# Reading a minibinder's interface with a KdsC family phosphatase

The binder covers a surface of a gammaproteobacterial KdsC family phosphatase formed by the target's N-terminus, a loop and the helices near it. All structures and binding effects described here come from computation, and none has been measured.

Target: MRDKYTGIQLVLFDVDGVLTDGGLNITSEGEIYKQFNVKDGVAIALLKAHGIRTGVVSGKQSAALDYRCKQLALDVIITGCSDKLSAAQRLVSEMNIAPSQIVFVGDDIIDLSVMDFVGVSYSPADGHVLAKRRADIILECPGGAGVAREVAEHILFSRGLSLEEMYQPLLIKDERTIVVQ

Starting binder: DEEEEEEDREIAKIMIEILRELEELKFYLKERGDPKVIIVKEIYSEVYHLFLQFQREVERRRQ

A model of the two together, with the target as the first chain:
Amino acid sequence: MRDKYTGIQLVLFDVDGVLTDGGLNITSEGEIYKQFNVKDGVAIALLKAHGIRTGVVSGKQSAALDYRCKQLALDVIITGCSDKLSAAQRLVSEMNIAPSQIVFVGDDIIDLSVMDFVGVSYSPADGHVLAKRRADIILECPGGAGVAREVAEHILFSRGLSLEEMYQPLLIKDERTIVVQ
Amino acid sequence: DEEEEEEDREIAKIMIEILRELEELKFYLKERGDPKVIIVKEIYSEVYHLFLQFQREVERRRQ
Repeated sequence: MRDKYTGIQLVLFDVDGVLTDGGLNITSEGEIYKQFNVKDGVAIALLKAHGIRTGVVSGKQSAALDYRCKQLALDVIITGCSDKLSAAQRLVSEMNIAPSQIVFVGDDIIDLSVMDFVGVSYSPADGHVLAKRRADIILECPGGAGVAREVAEHILFSRGLSLEEMYQPLLIKDERTIVVQ
Repeated sequence: DEEEEEEDREIAKIMIEILRELEELKFYLKERGDPKVIIVKEIYSEVYHLFLQFQREVERRRQ
């Protein structure tokens, strides 16, 4: 039981309603904006500093999402995905990791099967009631308000690190690597 | 001060241990199909949110 957080090797985020507040900015030319939180950039750097890979699994695709994923240098970028469970199952094989080593953060009924599949699942505070019931951890933070940082810190607190200890690798390293927000 | 910082670390450590035990209890109840697992999850959430409030209080004092 205690080792489940120590064994985490990959954190996967849903995007809409998790890394965003769920608002869609749609024009006749498609979705051209997404609002992301700077705390999520710090979270990705924090997880990387502790040997944890990161990625997104989204049913939607947009130039804004593509740009943010590239900017963050995510290890896994799955967008436009109609079957998130199948995508997660492929990652198990491709990355040679166990489902128990994967974290998934989801907010809605389309995420339930992935939540059941992974080792630890989270839902934002404003997630759908069924997603919150299924998630292992319900976050204090609503979607778009820094969910990724709360998840990263929860994992590292669960490993027994203090706030100061978990951030020390980023403070010793070049500060420029933290600016990717 | 040093005494206050030590107490903060001890309180945080105790809260994390409580959260770990609640997760372990949740696991055993779920395995047995005991519906009280729902209550334990609610308790976990309350202790976790208390822990977050405590961390914010400590950070505020260090500004």

The 63-residue binder lays two helices on this surface. Helix 1 passes the target's M1, K4 and Y5, while helix 2 follows its loop from A135 to E140, and both reach its F157. Each round mutates the binder and compares the variant with the current lead, initially the starting design.

## The M1 rim and the E150 patch

Round 1. Does the F27S, Y48N, R62E variant bind the target less or more avidly than the current lead?

Prediction: Far less avidly. No reliable bound arrangement emerges. The mutations remove the F27 ring from target M1, the Y48 ring from target E150 and H154, and the R62 charge that pairs with target E164. Any of these could matter.

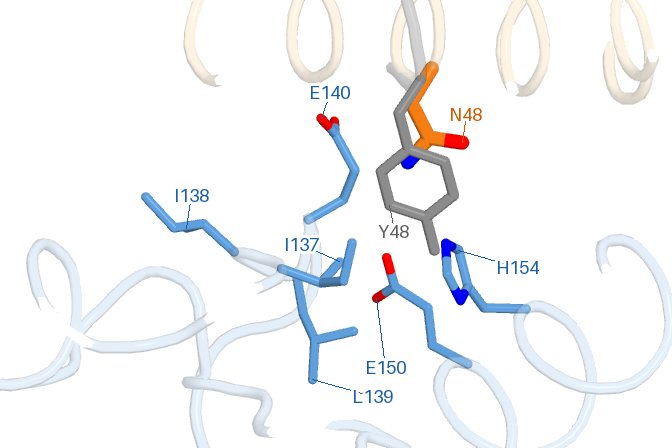
Y48N near target E150 and H154, with the old side chain gray, the new one orange and target residues blue. Dashes in these pictures mark polar contacts in a single prediction; the text counts only contacts that most of the models share.

Round 2. Do R20H and E24D improve binding, or are they a liability?

Prediction: They improve binding. On helix 1, H20 keeps arginine's hydrogen bond to the backbone of target S158 and also rests against target R2 and S158. D24 still touches target M1. A compact, mostly neutral ring may suit the neighbourhood of R2 better than another positive charge. Both mutations are carried forward.

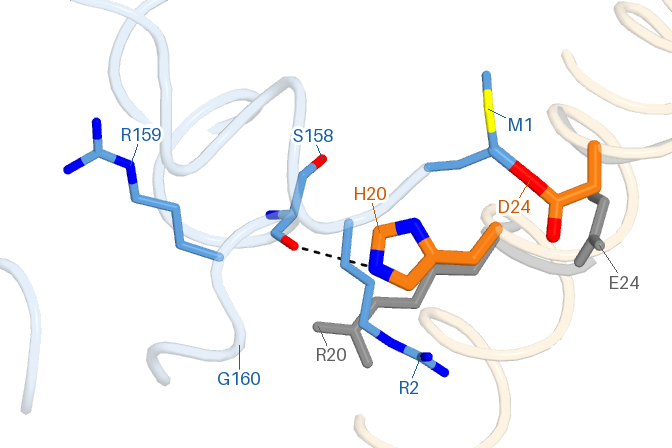
R20H and E24D near target M1, R2 and S158.

Round 3. If D24N, K26L and K41R were made, would binding suffer?

Prediction: Yes, it would suffer. N24 stays against target M1, but L26 cannot make lysine's hydrogen bond to the target's D136 backbone. On helix 2, K41 bonds to the backbone of target K132, R133 and A135; R41 loses the K132 bond and the contact with I138. Lysine's small charged tip may fit those carbonyls better. The lead stands.

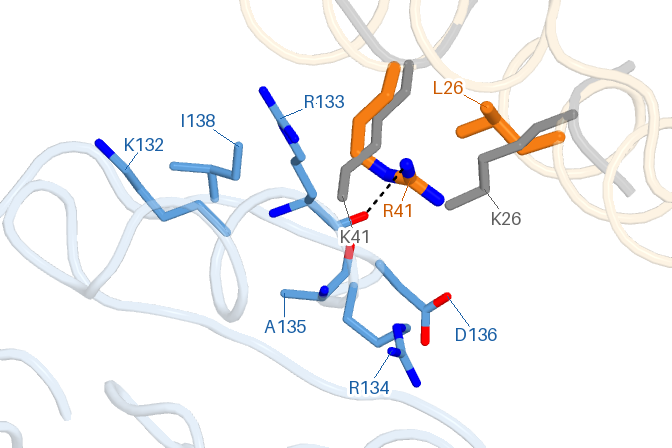
K41R and K26L beside target K132, R133, A135 and D136.

Round 4. Is binding better after E23L and L52F, or not?

Prediction: It is worse. L23 lies against target Y5 and V120 but gives up glutamate's salt bridge to K4 and hydrogen bond to Y5. F52 leaves target E140 for H154 and F157. The binder moves, and its I16 loses target F157, perhaps because the larger ring needs room. Neither mutation is kept.

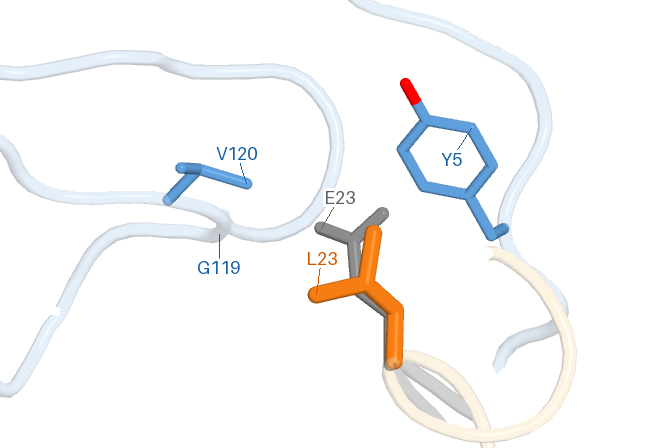
E23L near target Y5 and V120, with the old binder laid onto the new pose.

Round 5. Good or bad for binding: D24G with Y48R?

Prediction: Bad. G24 only grazes target M1. R48 still lies against target E150 and H154, turning the hydrogen bond with E150 into a salt bridge, while binder E23 loses its bridge to target K4. The new charge pair may not make up for the lost aromatic ring, and glycine may loosen helix 1. The lead is unchanged.

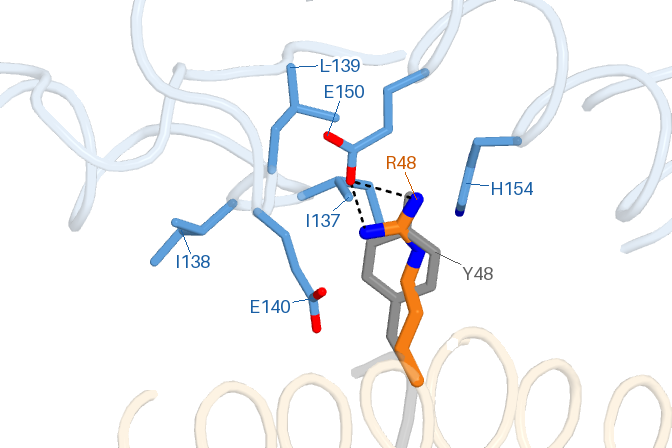
Y48R beside target E150 and H154.

## The face around I137 and F157

Round 6. Would the I16L, Y44V, Q55V variant bind less or more avidly than the current lead?

Prediction: Much less avidly, so it is dropped. L16 and V55 both remain against target F157. The clearest change is on helix 2, where Y44 covers target I137 and hydrogen bonds to H154. Valine is too short and nonpolar to do both, and only brushes D136 and I137, making it the likeliest cause.

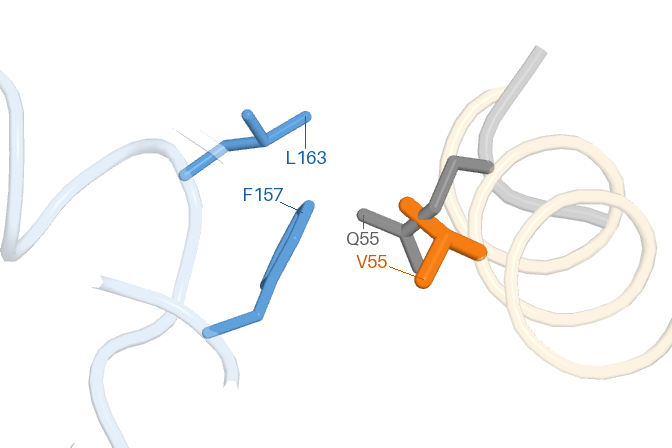
Q55V near target F157 and L163.

Round 7. Do F27E, Y44P and Y48K help binding, or are they a liability?

Prediction: They are a severe liability and are discarded. The variant has no dependable placement on the target. F27 has no persistent contact in this lead, but the two tyrosines span target I137, E150 and H154. Both rings disappear, and proline probably distorts helix 2 as well.

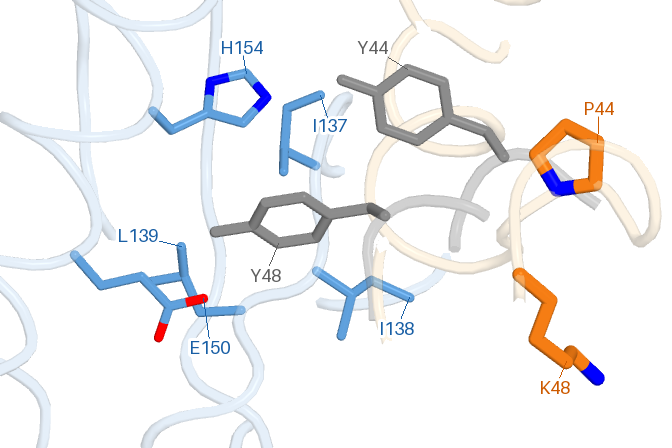
Y48K and Y44P near target I137, E150 and H154, with the variant laid onto the earlier design's pose.

Round 8. Would binding suffer with I16A, K26M and K36D?

Prediction: No, it would improve, and this variant becomes the current lead. A16 still meets target F157, now joined by binder L19 and H20; the smaller side chain may let helix 1 settle closer. M26 gives up the backbone bond to target D136, and position 36 stays out of contact. Binder H20 lets go of target S158, while E23 trades its K4 salt bridge for a hydrogen bond to S158. No mutation can be credited alone.

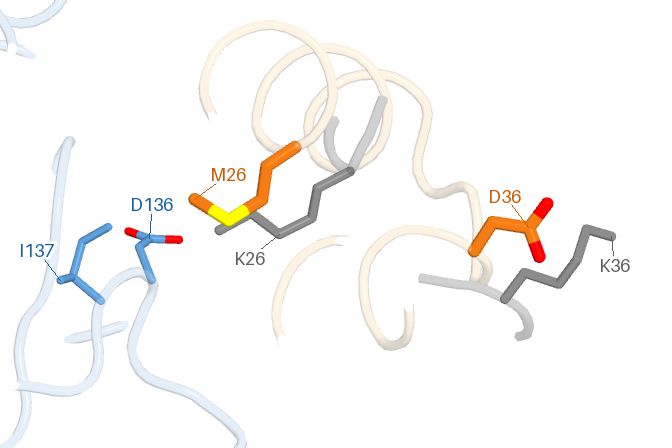
K26M and K36D, with target D136 and I137.

Round 9. Is binding any better after E23Q, D24E and Y44I?

Prediction: No, it is far worse. Q23 retains target Y5 but loses S158, and E24 still touches M1. I44 hardly reaches target I137 and cannot hydrogen bond to H154. The binder repositions, taking A16 and H20 off target F157. As with valine, a branched aliphatic side chain seems a poor substitute for Y44. The lead stays.

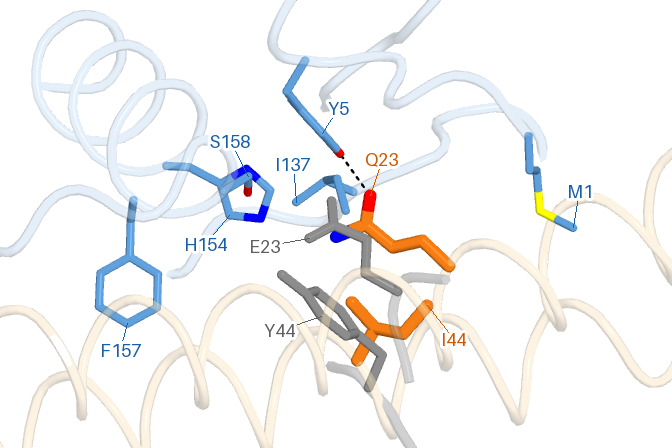
E23Q and Y44I among target Y5, I137, H154 and S158.

## Helix 1 along the D136 edge

Round 10. Are M26S, F27L and Y44E good or bad for binding?

Prediction: Bad, and none is kept. In this lead, F27 nestles among target K4, Y5, V120 and D136; L27 loses that hold, and S26 loses methionine's faint contact. E44 preserves the hydrogen bond to target H154 but leaves I137 uncovered. Losing both rings plausibly explains why the binder shifts, bringing its D8 close to the like-charged target E164.

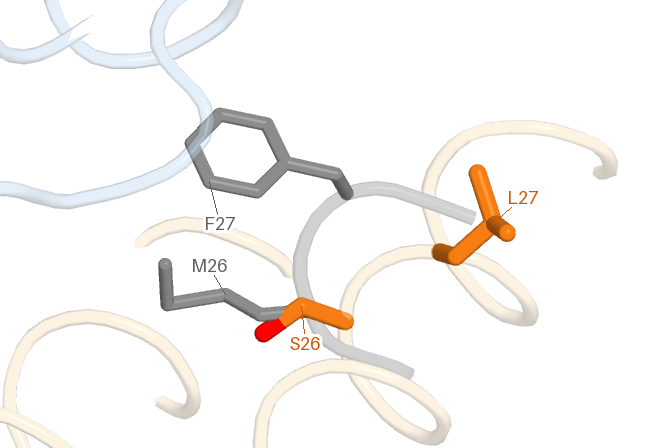
F27L and M26S, with the old binder laid onto the new pose and no target residue close enough to be drawn.

Round 11. Does the L19F, D24E, K30L variant bind less or more avidly than the current lead?

Prediction: Far less avidly. L19 sits against target F157, whereas F19 merely skims S158. E24 loses target M1, and L30 forfeits lysine's salt bridge to target D136. The binder moves, with A16 and H20 also leaving F157. Crowding at position 19 and the missing charge may both contribute. The lead holds.

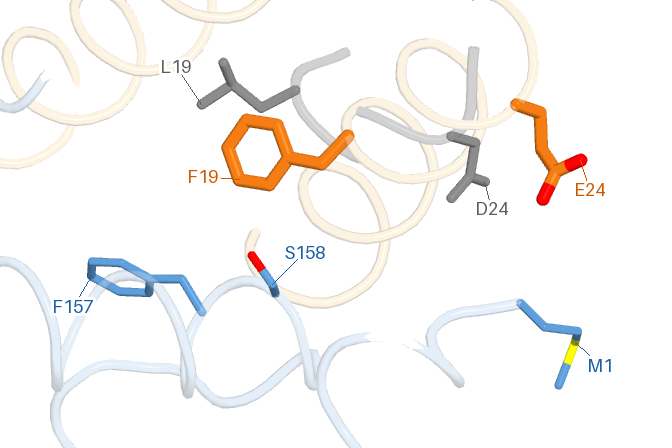
L19F and D24E near target M1, F157 and S158.

Round 12. Are L19I, M26K and E31H an improvement or a liability for binding?

Prediction: A liability, so they are set aside. I19 still touches target F157, K26 restores the backbone bond to target D136, and position 31 remains out of contact. Binder H20 even gains a bond to the F157 backbone. These contacts do not explain the decline.

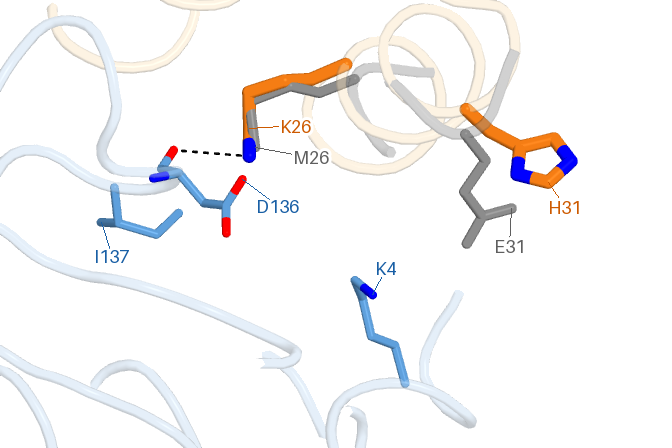
M26K and E31H near target K4, D136 and I137.

## Around Y5 and H154

Round 13. If A12G, E23I and V37A were made, would binding suffer?

Prediction: No, it would hold about steady, and the lead is retained. Positions 12 and 37 make no lasting target contact before or after. I23 exchanges glutamate's hydrogen bonds to target Y5 and S158 for nonpolar contact with Y5 and I137, apparently an even trade.

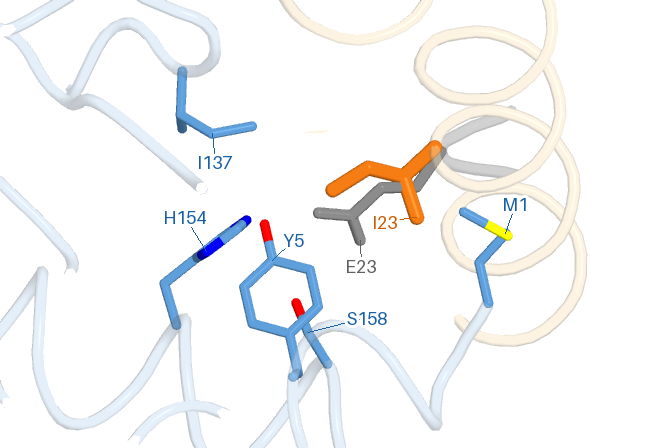
E23I among target Y5, I137 and S158.

Round 14. Is binding better after I14T, E23L and D34N, or not?

Prediction: Not better; essentially unchanged, so the lead stays. Position 14 and loop position 34 do not engage the target. L23 leans on target Y5 and S158 without hydrogen bonds. Its tolerance here points toward L52F in round 4, although that earlier lead also had an E23 salt bridge to lose.

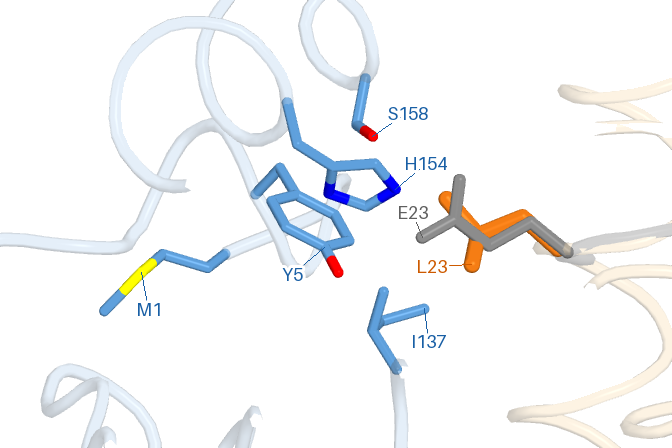
E23L beside target Y5 and S158.

Round 15. Good or bad for binding: A16D with Y44R?

Prediction: Very bad, and both are dropped. R44 reproduces tyrosine's contact with target I137 and hydrogen bond to H154. D16, however, scarcely meets target F157, and binder L19 and H20 lose it too. A carboxylate beside that nonpolar ring is the more evident problem, though R44 may share the blame.

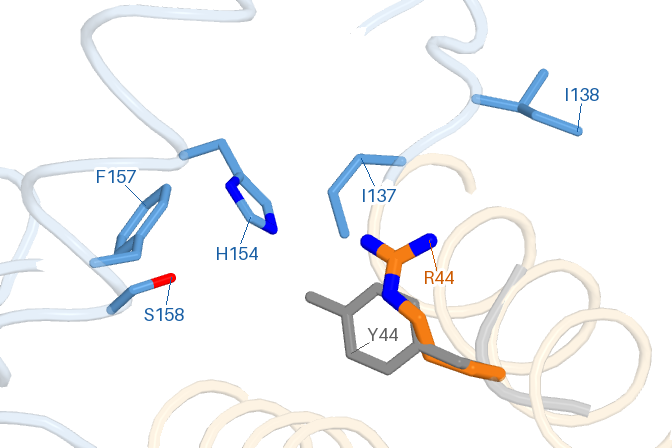
Y44R near target I137 and H154.

## The loop backbone and the K4 corner

Round 16. Would the K41Q, F51L, Q53K variant bind less or more avidly than the current lead?

Prediction: Much less avidly, leaving the lead in place. Q41 keeps target A135 and I138 but loses the backbone bonds to K132 and R133. L51 still touches target F157, and K53 loses a marginal contact with E140. The binder shifts, pulling A16 and H20 from F157. Neutral glutamine probably holds the carbonyls less well than lysine.

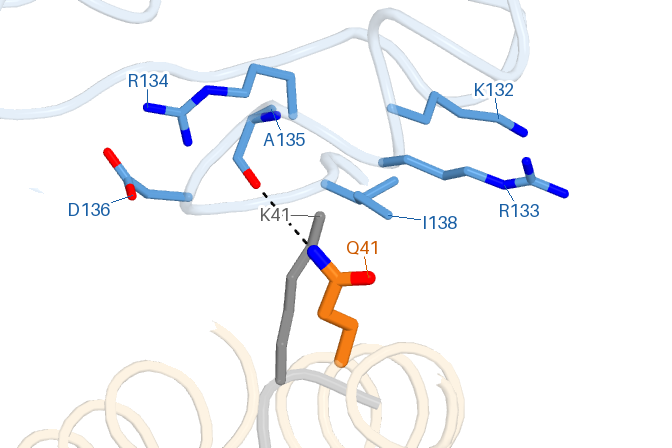
K41Q beside target K132, R133, A135 and I138.

Round 17. Do F27Y and K30V improve binding, or are they a liability?

Prediction: They are a major liability and are not adopted. Y27 hydrogen bonds to target K4 but loses phenylalanine's contacts with Y5, V120 and D136, perhaps because its hydroxyl fits poorly there. V30 cannot pair with target D136. Again the binder is displaced, and A16 and H20 leave target F157.

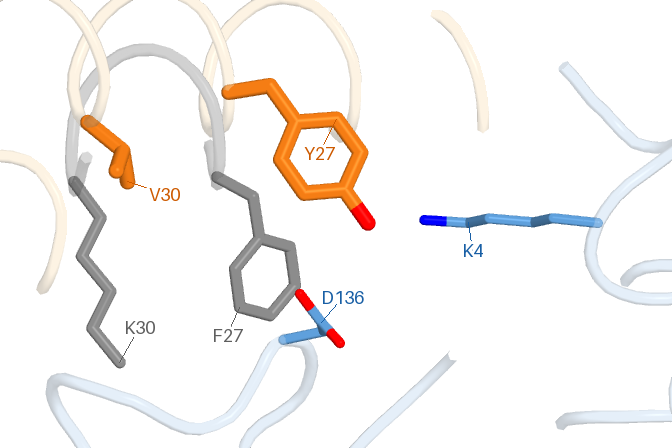
F27Y and K30V near target K4 and D136, with the old binder laid onto the new pose.

## What this surface asks of a binder

The best design is the lead from round 8, carrying I16A, R20H, E24D, K26M and K36D. It is predicted to bind far better than the start, with a confidently modelled interface.

Final binder: DEEEEEEDREIAKIMAEILHELEDLMFYLKERGDPDVIIVKEIYSEVYHLFLQFQREVERRRQ

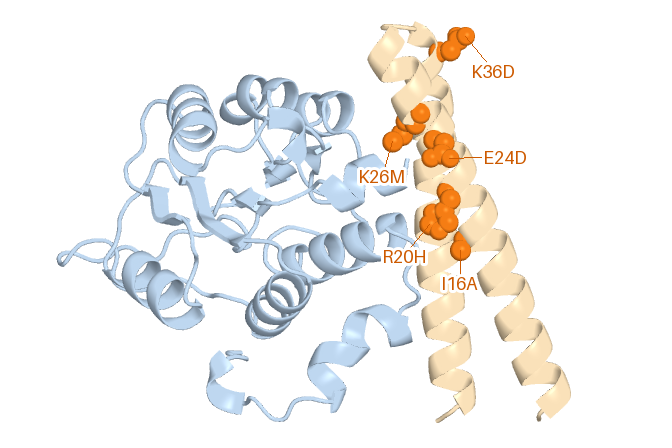
The final complex, with the target pale blue, the binder pale orange and side chains that differ from the start as orange spheres.

Because mutations always come in groups, preferences at single positions are inferences. On helix 1, the predictions favor small A16 with L19 and H20 around target F157, the plain aromatic ring of F27 near target Y5 and V120, and positive K30 opposite target D136. D24 touches target M1, and position 23 accepts glutamate, isoleucine or leucine against target Y5.

On helix 2, they favor K41 against the backbone of target K132, R133 and A135, and tyrosines at 44 and 48, which combine broad rings with hydrogen bonds across target I137, E150 and H154. F51 adds to the cover on target F157, while H49, L52 and R56 meet target E140.

The predictions argue against charge at position 16, extra bulk at 19 or 52, nonpolar replacements for K30, and replacing F27, K41 or either interface tyrosine. An added hydrogen bond or salt bridge is no assurance of better predicted binding, especially if helix 1 slips off target F157.